User: A tryptophan sits among the residues of this site on a bacterial rhodanese domain-containing protein. How does my 69-residue minibinder meet it?

Target: MKTLILVSLLFFSAGSMLAQKNIDALLEQYNTRSIPYISVQELKMDEDTYTILDTRKKQEFLVSHLPNAVWVGEQPNDSILNTLSISKSKPIVVYCSVGIRSETFGEKLSNKGYTNIQNLYGSIFAWKDAGFAVVDSLNKKTNKVHVFSKVWGKYLRTGDKVY

Starting binder: SQNLNPAERRARIRELVRRLRKQVRKMQKGQRPDGGEIFDVYGELSDLLEQDPDSALSKEARRVMEQAQ

Structure prediction before any mutation:
């Protein structure tokens, strides 16, 4: 009985570590940690505290996005930012598919004087794979996630992949 | 991206390879590449190469893609 419990715990942990390790390697390769990370668990605990910015292409956002996320596109635009009326000190979380595009976006926000920016570690892929809800353009829960291409889709473990 | 004739597809592949080589050169110089550019180019290039897998252009494109890893 105790031996079966230990084997089950090791199996479950190993699966979780392998999924995280794949995204970990990708972010280590391309990111400089110029923008501090926030985990999907920490964001989930305090969702209402943050302004959540989706830094993907519009087609990706329309398939699904984090609840209450605002689509801002891949480049910060003063017109969009002014319309959002976000205080320079407000807590902001930026995200994309895995966290690569959103680091660059976060750096550009920092250069514009925003002082409280975090990058969602593993972004919508990690959020979905953690079992948290995503919503479509009608604000309805969906199992779909846009993965852009087959090569990037391998970093999403769950859900219905849209290309 | 699905309605390109073969000549248009090859021209697009050449352009994407050129953009990816710029990022690979940054990496080789120890400079930070543009991760968003790599994401966009690598993704589109990977999909295009499925439609023309065996050409010399596609083999060259895959070589550059490996350098960007």
């Amino acid at each position: 009985m105790k031996t079966l419990i230990l084997v089950s715990l090791l199996f479950f942990s190993a699966g979780s570590m392998l999924a995280q390790k794949n995204i970990d390697a990708l972010l280590e390769q391309y990111n400089t940690r110029s923008i501090p990370y926030i985990s999907v668990q920490e964001l989930k605990m305090d969702e209402d505290t943050y302004t959540i910015l989706d830094t993907r292409k519009k087609q990706e956002f329309l398939v699904s996005h984090l609840p209450n996320a605002v689509w801002v596109g891949e480049q910060p635009n003063d017109s969009i930012l002014n319309t959002l009326s976000i205080s320079k000190s407000k807590p902001i979380v930026v995200y994309c598919s895995v966290g690569i595009r959103s680091e660059t976006f976060g750096e550009k926000l920092s250069n514009k004087g925003y002082t409280n920016i975090q990058n969602l570690y593993g972004s919508i892929f990690a959020w979905k794979d953690a079992g948290f809800a995503v919503v479509d353009s009608l604000n309805k829960k969906t199992n779909k996630v846009h993965v852009f291409s087959k090569v990037w889709g391998k970093y999403l473990r769950t859900g219905d992949k849209v290309y | 991206s699905q309605n390109l004739n073969p000549a248009e597809r090859r021209a697009r592949i050449r352009e994407l390879v050129r953009r990816l080589r710029k990022q690979v050169r940054k990496m080789q110089k120890g400079q930070r590449p543009d991760g968003g550019e790599i994401f966009d180019v690598y993704g589109e290039l990977s999909d295009l190469l499925e439609q023309d897998p065996d050409s010399a252009l596609s083999k060259e494109a895959r070589r550059v893609m490996e350098q960007a890893q």

Advisor: Every structure and outcome here is a model's prediction, and none is an experimental measurement. That tryptophan is the target's Trp152. From binder helix 2, Phe39 makes a backbone hydrogen bond to it and rests against it and target Ser97, Arg101 and Phe148. Binder Tyr42 also touches it, while binder Ile38 meets target Tyr30.

User: With that design as the incumbent, is there any binding benefit from Phe39→Ile?

Advisor: None, it's a predicted liability. Phenylalanine fits among those four target residues, whereas the isoleucine variant cannot be placed reliably. A smaller, branched side chain probably fills this pocket less well than a flat ring.

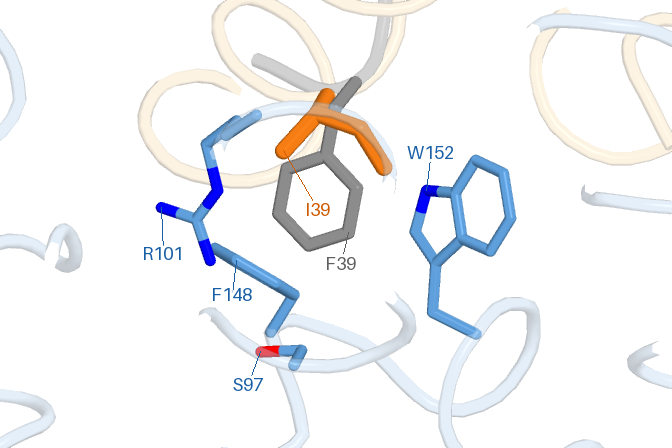
Phe39→Ile, with the old side chain gray, the new one orange, and target Ser97, Arg101, Phe148 and Trp152 blue. These views use one predicted model apiece and draw its polar contacts as dashes; the text counts only contacts that most of the models share.

User: Does binding get worse or better with Arg32→Lys/Gly35→Ala/Glu66→Ala?

Advisor: Worse, most likely. Arg32, in a binder loop, forms salt bridges with target Glu103 and Glu107, while Gly35 only grazes target Ile100 and Glu66 has no steady partner. The variant's pose is uncertain, and no single swap can be blamed.

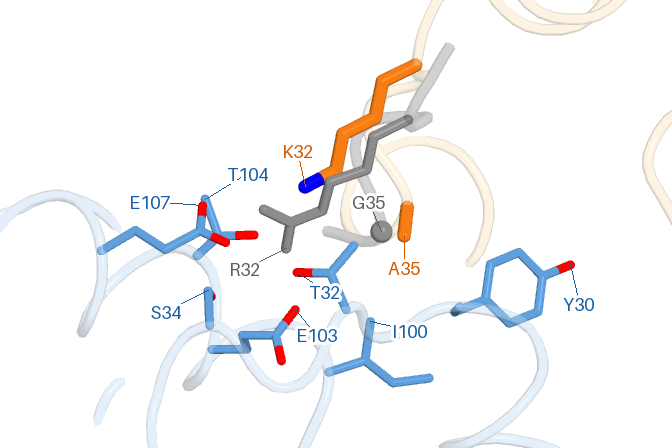
Arg32→Lys/Gly35→Ala near target Thr32, Ile100, Glu103 and Glu107.

User: Compared with the incumbent, does Phe39→Trp improve binding?

Advisor: Yes, predicted binding improves, and this becomes the incumbent. Tryptophan keeps phenylalanine's contacts, including the backbone hydrogen bond, and also reaches target Val98. Its double ring seems to fill the pocket more completely.

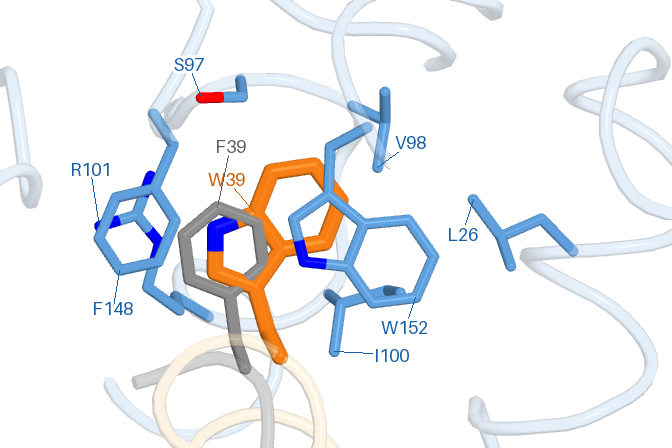
Phe39→Trp among target Ser97, Val98, Arg101, Phe148 and Trp152.

User: Any benefit from Tyr42→Gln?

Advisor: None, it's a computed setback. On helix 2, tyrosine covers target Val151 and Trp152, but glutamine touches only Trp152. Binder Asp47 also loses its hydrogen bond to the backbone of target Lys150. A ring probably suits this nonpolar patch better than a flexible amide.

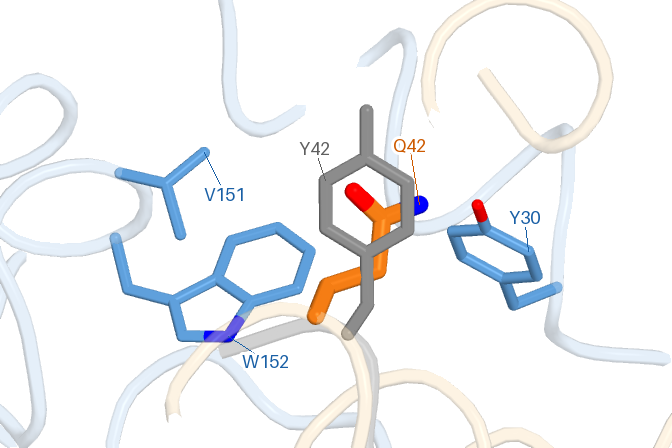
Tyr42→Gln beside target Val151 and Trp152.

User: Is binding worse or better with Gly36→Met/Asp47→Ser/Gln69→His?

Advisor: Far worse, most likely, with no dependable pose. In the incumbent, Gly36 lies near target Ile100 and Arg101, Asp47 bonds to target Lys150's backbone, and Gln69 makes only glancing contacts. Methionine may crowd the interface and serine may fall short, but their effects can't be separated.

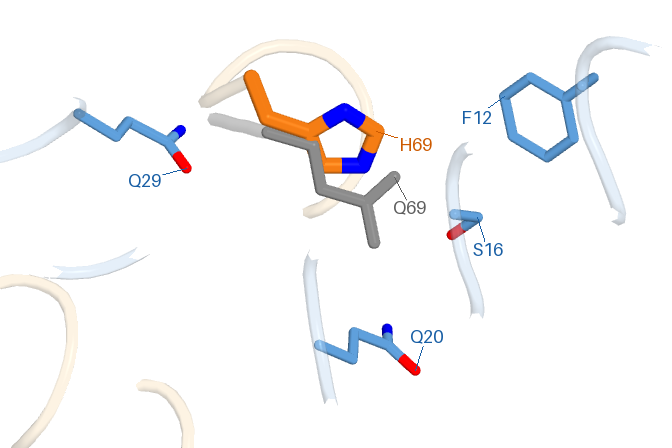
Gln69→His near target Phe12 and Gln29, with the variant laid onto the earlier pose.

User: Does Ser1→Gln/Arg32→Gly/Gly35→Arg improve on the incumbent?

Advisor: Yes, modelled binding improves, and all three swaps carry forward. Position 32 gives up its contact with target Thr32, Gln1 brushes target Tyr163, and Arg35 on helix 2 lies against target Tyr30, which glycine hardly reached. The pose shifts, and binder Trp39 now meets Tyr30 too. Covering that ring may explain the gain, though no swap is isolated.

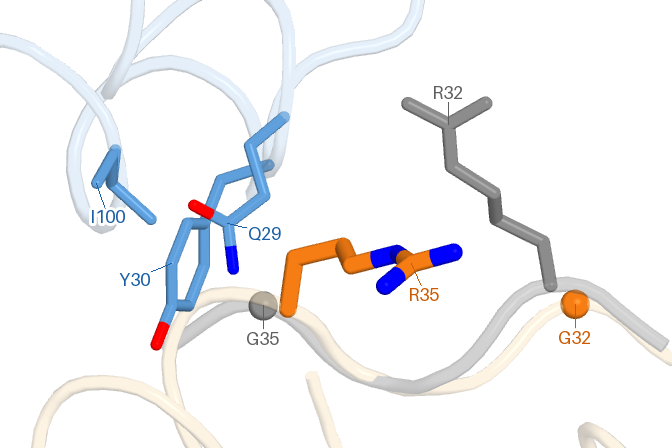
Arg32→Gly/Gly35→Arg near target Tyr30 and Ile100, with the old binder laid onto the new pose.

User: Any binding benefit from Gly36→Trp/Ile38→Met/Glu50→Trp?

Advisor: None, it's a large predicted liability. These helix 2 positions supply, respectively, a backbone hydrogen bond to target Thr104, packing against target Tyr30 and a salt bridge with target Lys150. The variant finds no convincing placement, perhaps because of added bulk at 36 or lost charge at 50.

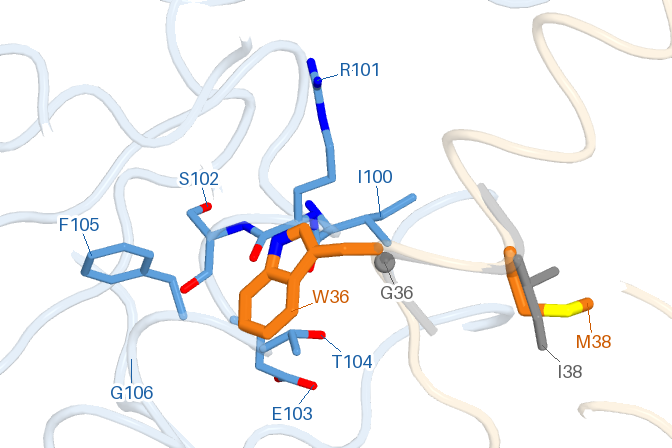
Gly36→Trp/Ile38→Met near target Ile100, Arg101 and Thr104, laid onto the earlier pose.

User: Worse or better with Gln1→Glu/Ser46→Lys/Gln69→Lys?

Advisor: Much worse, most likely. Ser46 on helix 2 sits against target Val151, and Gln69 hydrogen-bonds to target Gln29. After the swaps, the binder's position is unresolved. A long, charged lysine could be awkward at either spot, but the cause stays open.

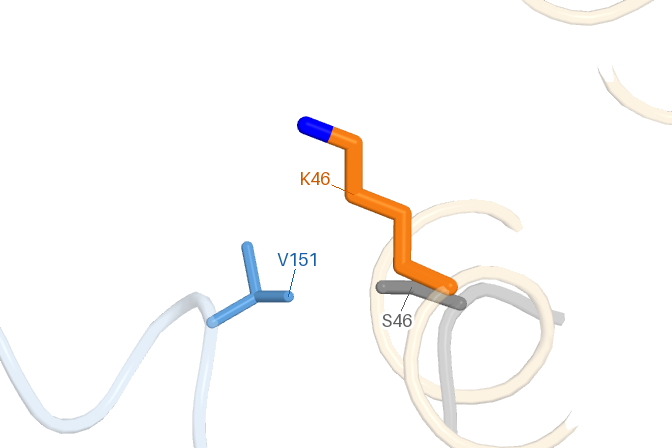
Ser46→Lys beside target Val151.

User: Against the incumbent, does Gln69→Arg improve binding?

Advisor: No, predicted binding declines sharply. The binder's terminal residue loses its hydrogen bond to target Gln29 and merely skims the surface, while binder Trp39 loses target Tyr30. Binder Arg35 gains salt bridges with target Glu103 and Glu107, which apparently don't compensate.

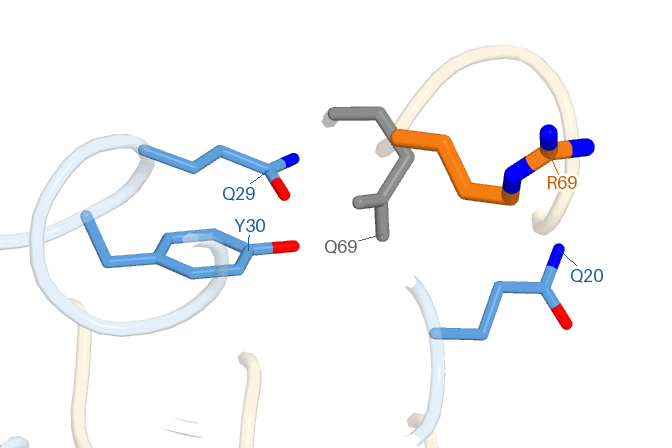
Gln69→Arg near target Gln29 and Tyr30.

User: Any benefit from Gln1→Glu/Asp34→Glu/Ile38→Ser?

Advisor: None, the computed loss is large, and no clear pose emerges. The binder's loop residues Gln1 and Asp34 touch the target only lightly, whereas Ile38 leans on target Tyr30. Losing that hydrophobic contact to a small, polar serine is a plausible cause, though untested alone.

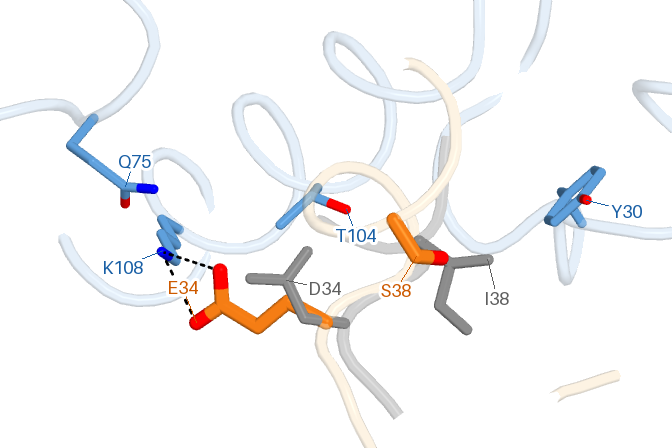
Asp34→Glu/Ile38→Ser near target Tyr30, Thr104 and Lys108.

User: Does Gln1→Ala/Tyr42→Ser/Asp47→Ala make binding worse or better?

Advisor: Far worse, by prediction. The swaps remove the ring covering target Val151 and Trp152 and the carboxylate beside target Ser149 and Lys150. The variant can't be positioned with confidence, possibly because this stretch of helix 2 has too little left to grip with.

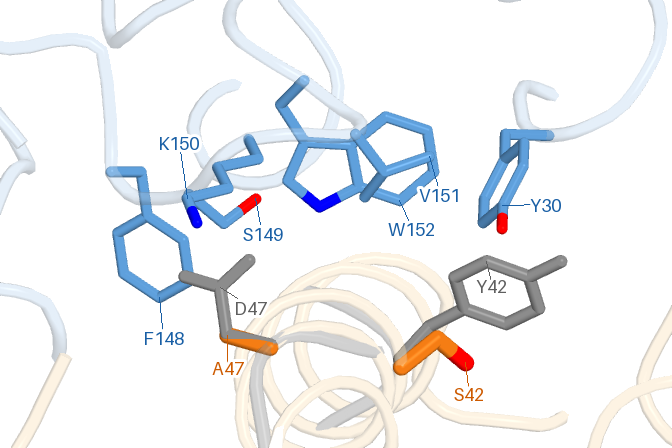
Tyr42→Ser/Asp47→Ala near target Lys150, Val151 and Trp152, laid onto the earlier pose.

User: Does Tyr42→Ala/Glu44→His/Asp47→Glu bind better than the incumbent?

Advisor: No, expected binding falls steeply, and the docking is uncertain. Tyr42's ring goes again, and glutamate keeps Asp47's charge but may be too long for its hydrogen bond. Glu44 only grazes target Phe148 beforehand. The result fits a need for the ring without proving it.

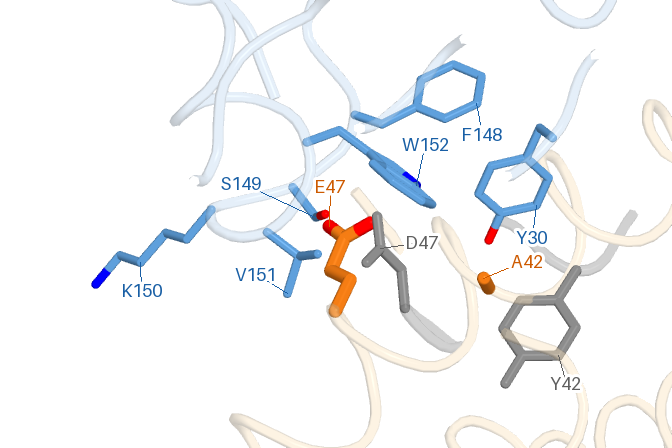
Tyr42→Ala/Asp47→Glu near target Ser149, Lys150, Val151 and Trp152.

User: Any binding benefit from Gln69→Leu?

Advisor: None, it's a major predicted liability. Leucine makes a backbone hydrogen bond to target Gln29 and adds packing against target Tyr30 and Trp152, and binder Arg35 and Ala68 gain contacts too. However, binder Trp39 loses target Tyr30 and Ile100. As with arginine here, a change in how Trp39 sits may outweigh the gains.

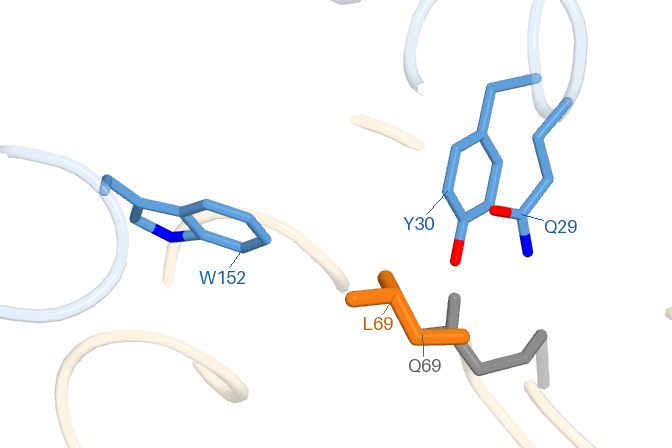
Gln69→Leu among target Gln29, Tyr30 and Trp152.

User: Worse or better with Arg35→Ala/Tyr42→Trp/Glu50→Gly?

Advisor: Much worse, most likely, with no trustworthy pose. The swaps remove the side chains meeting target Tyr30 from position 35 and target Lys150 from position 50, and enlarge the ring facing target Val151 and Trp152. Glycine can also loosen a helix. Any of these could contribute.

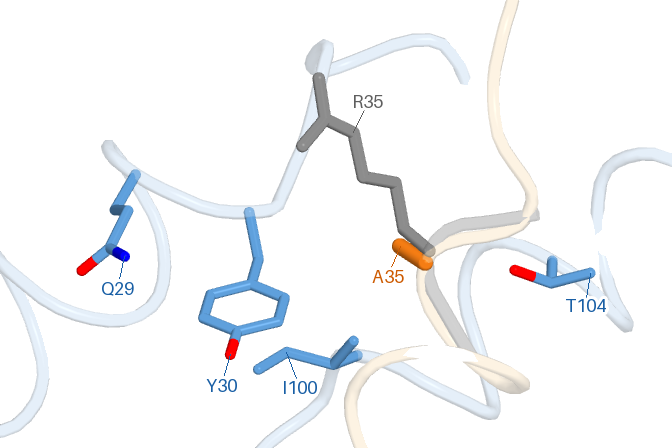
Arg35→Ala near target Tyr30, Ile100 and Thr104, laid onto the earlier pose.

User: Compared with the incumbent, does Asp40→Ser improve binding?

Advisor: Yes, computed binding improves, making this the incumbent. Asp40 on helix 2 forms a salt bridge with target Lys57 but also lies near the negatively charged target Glu74. Serine keeps the contact with target Phe148 and drops both charge interactions. Relief from repulsion seems worth more than the bridge.

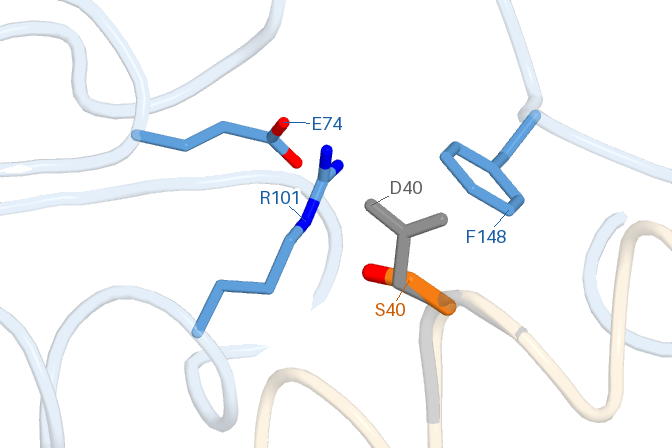
Asp40→Ser near target Glu74, Arg101 and Phe148, with the old binder laid onto the new pose.

User: Any benefit from Gly36→Asn?

Advisor: None, the predicted penalty is large. Glycine's backbone hydrogen bond to target Thr104 gives way to asparagine resting on target Arg101. Binder Arg35 picks up a bond to Thr104, but binder Trp39 loses target Tyr30 and Arg101. A side chain here probably obstructs the helix's close approach, which also fits the methionine and tryptophan variants.

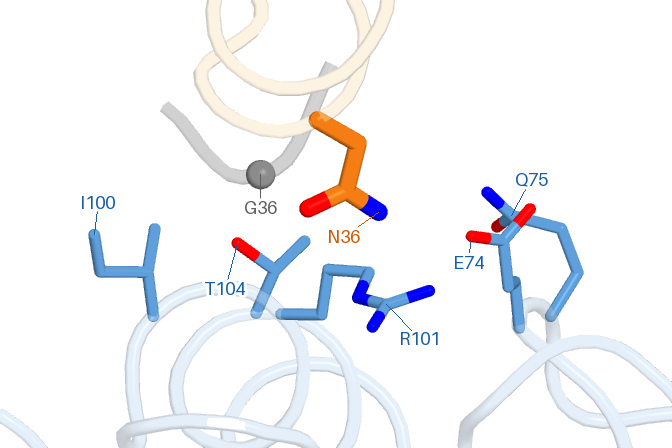
Gly36→Asn near target Ile100, Arg101 and Thr104.

User: Does binding get worse or better with Trp39→Phe?

Advisor: Far worse, most likely. Phenylalanine retains target Ile100, Arg101, Phe148 and Trp152 but loses Tyr30, Ser97 and Val98. A new hydrogen bond from binder Ser40 to target Glu74 apparently cannot make up for the smaller ring.

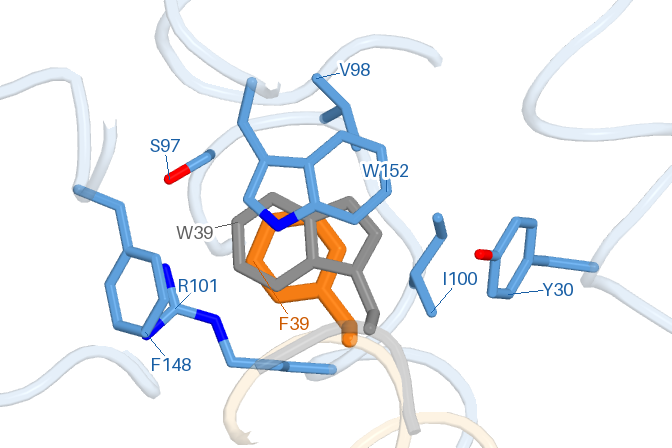
Trp39→Phe among target Tyr30, Ser97, Val98, Phe148 and Trp152.

User: Which design comes out best overall?

Advisor: The one carrying Ser1→Gln/Arg32→Gly/Gly35→Arg/Phe39→Trp/Asp40→Ser. Its predicted binding is far better than the starting design's, and its interface is modelled with confidence.

Final binder: QQNLNPAERRARIRELVRRLRKQVRKMQKGQGPDRGEIWSVYGELSDLLEQDPDSALSKEARRVMEQAQ

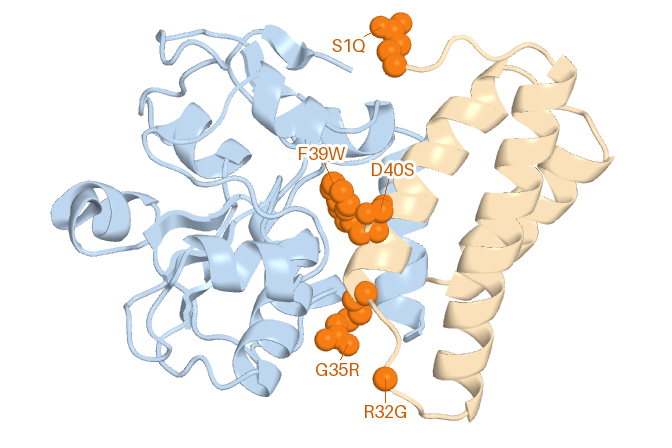
The final complex, with the target pale blue, the binder pale orange, and side chains that differ from the start as orange spheres.

User: What does this target want from a binder?

Advisor: The predictions favor a helix anchored by tryptophan at 39, spanning the target pocket that includes Tyr30, Val98, Phe148 and Trp152. Around it, they favor glycine at 36 for a close approach to target Thr104, a small neutral serine at 40 near target Glu74, and tyrosine at 42 over target Val151 and Trp152. At the binder's end, they prefer Gln69, bonded to target Gln29.

Other preferences are less certain, because those positions change only in groups. Binder Arg35 and Ile38 cover target Tyr30, and the small Ser46 meets target Val151. Charges pair up at the edges: binder Asp34 with target Lys108, binder Arg35 with target Glu103 and Glu107, and binder Glu50 with target Lys150, whose backbone bonds to binder Asp47.

The predictions argue against smaller side chains at 39, bulk at 36, negative charge at 40, losing the ring at 42, and extra contacts gained at the cost of Trp39's fit.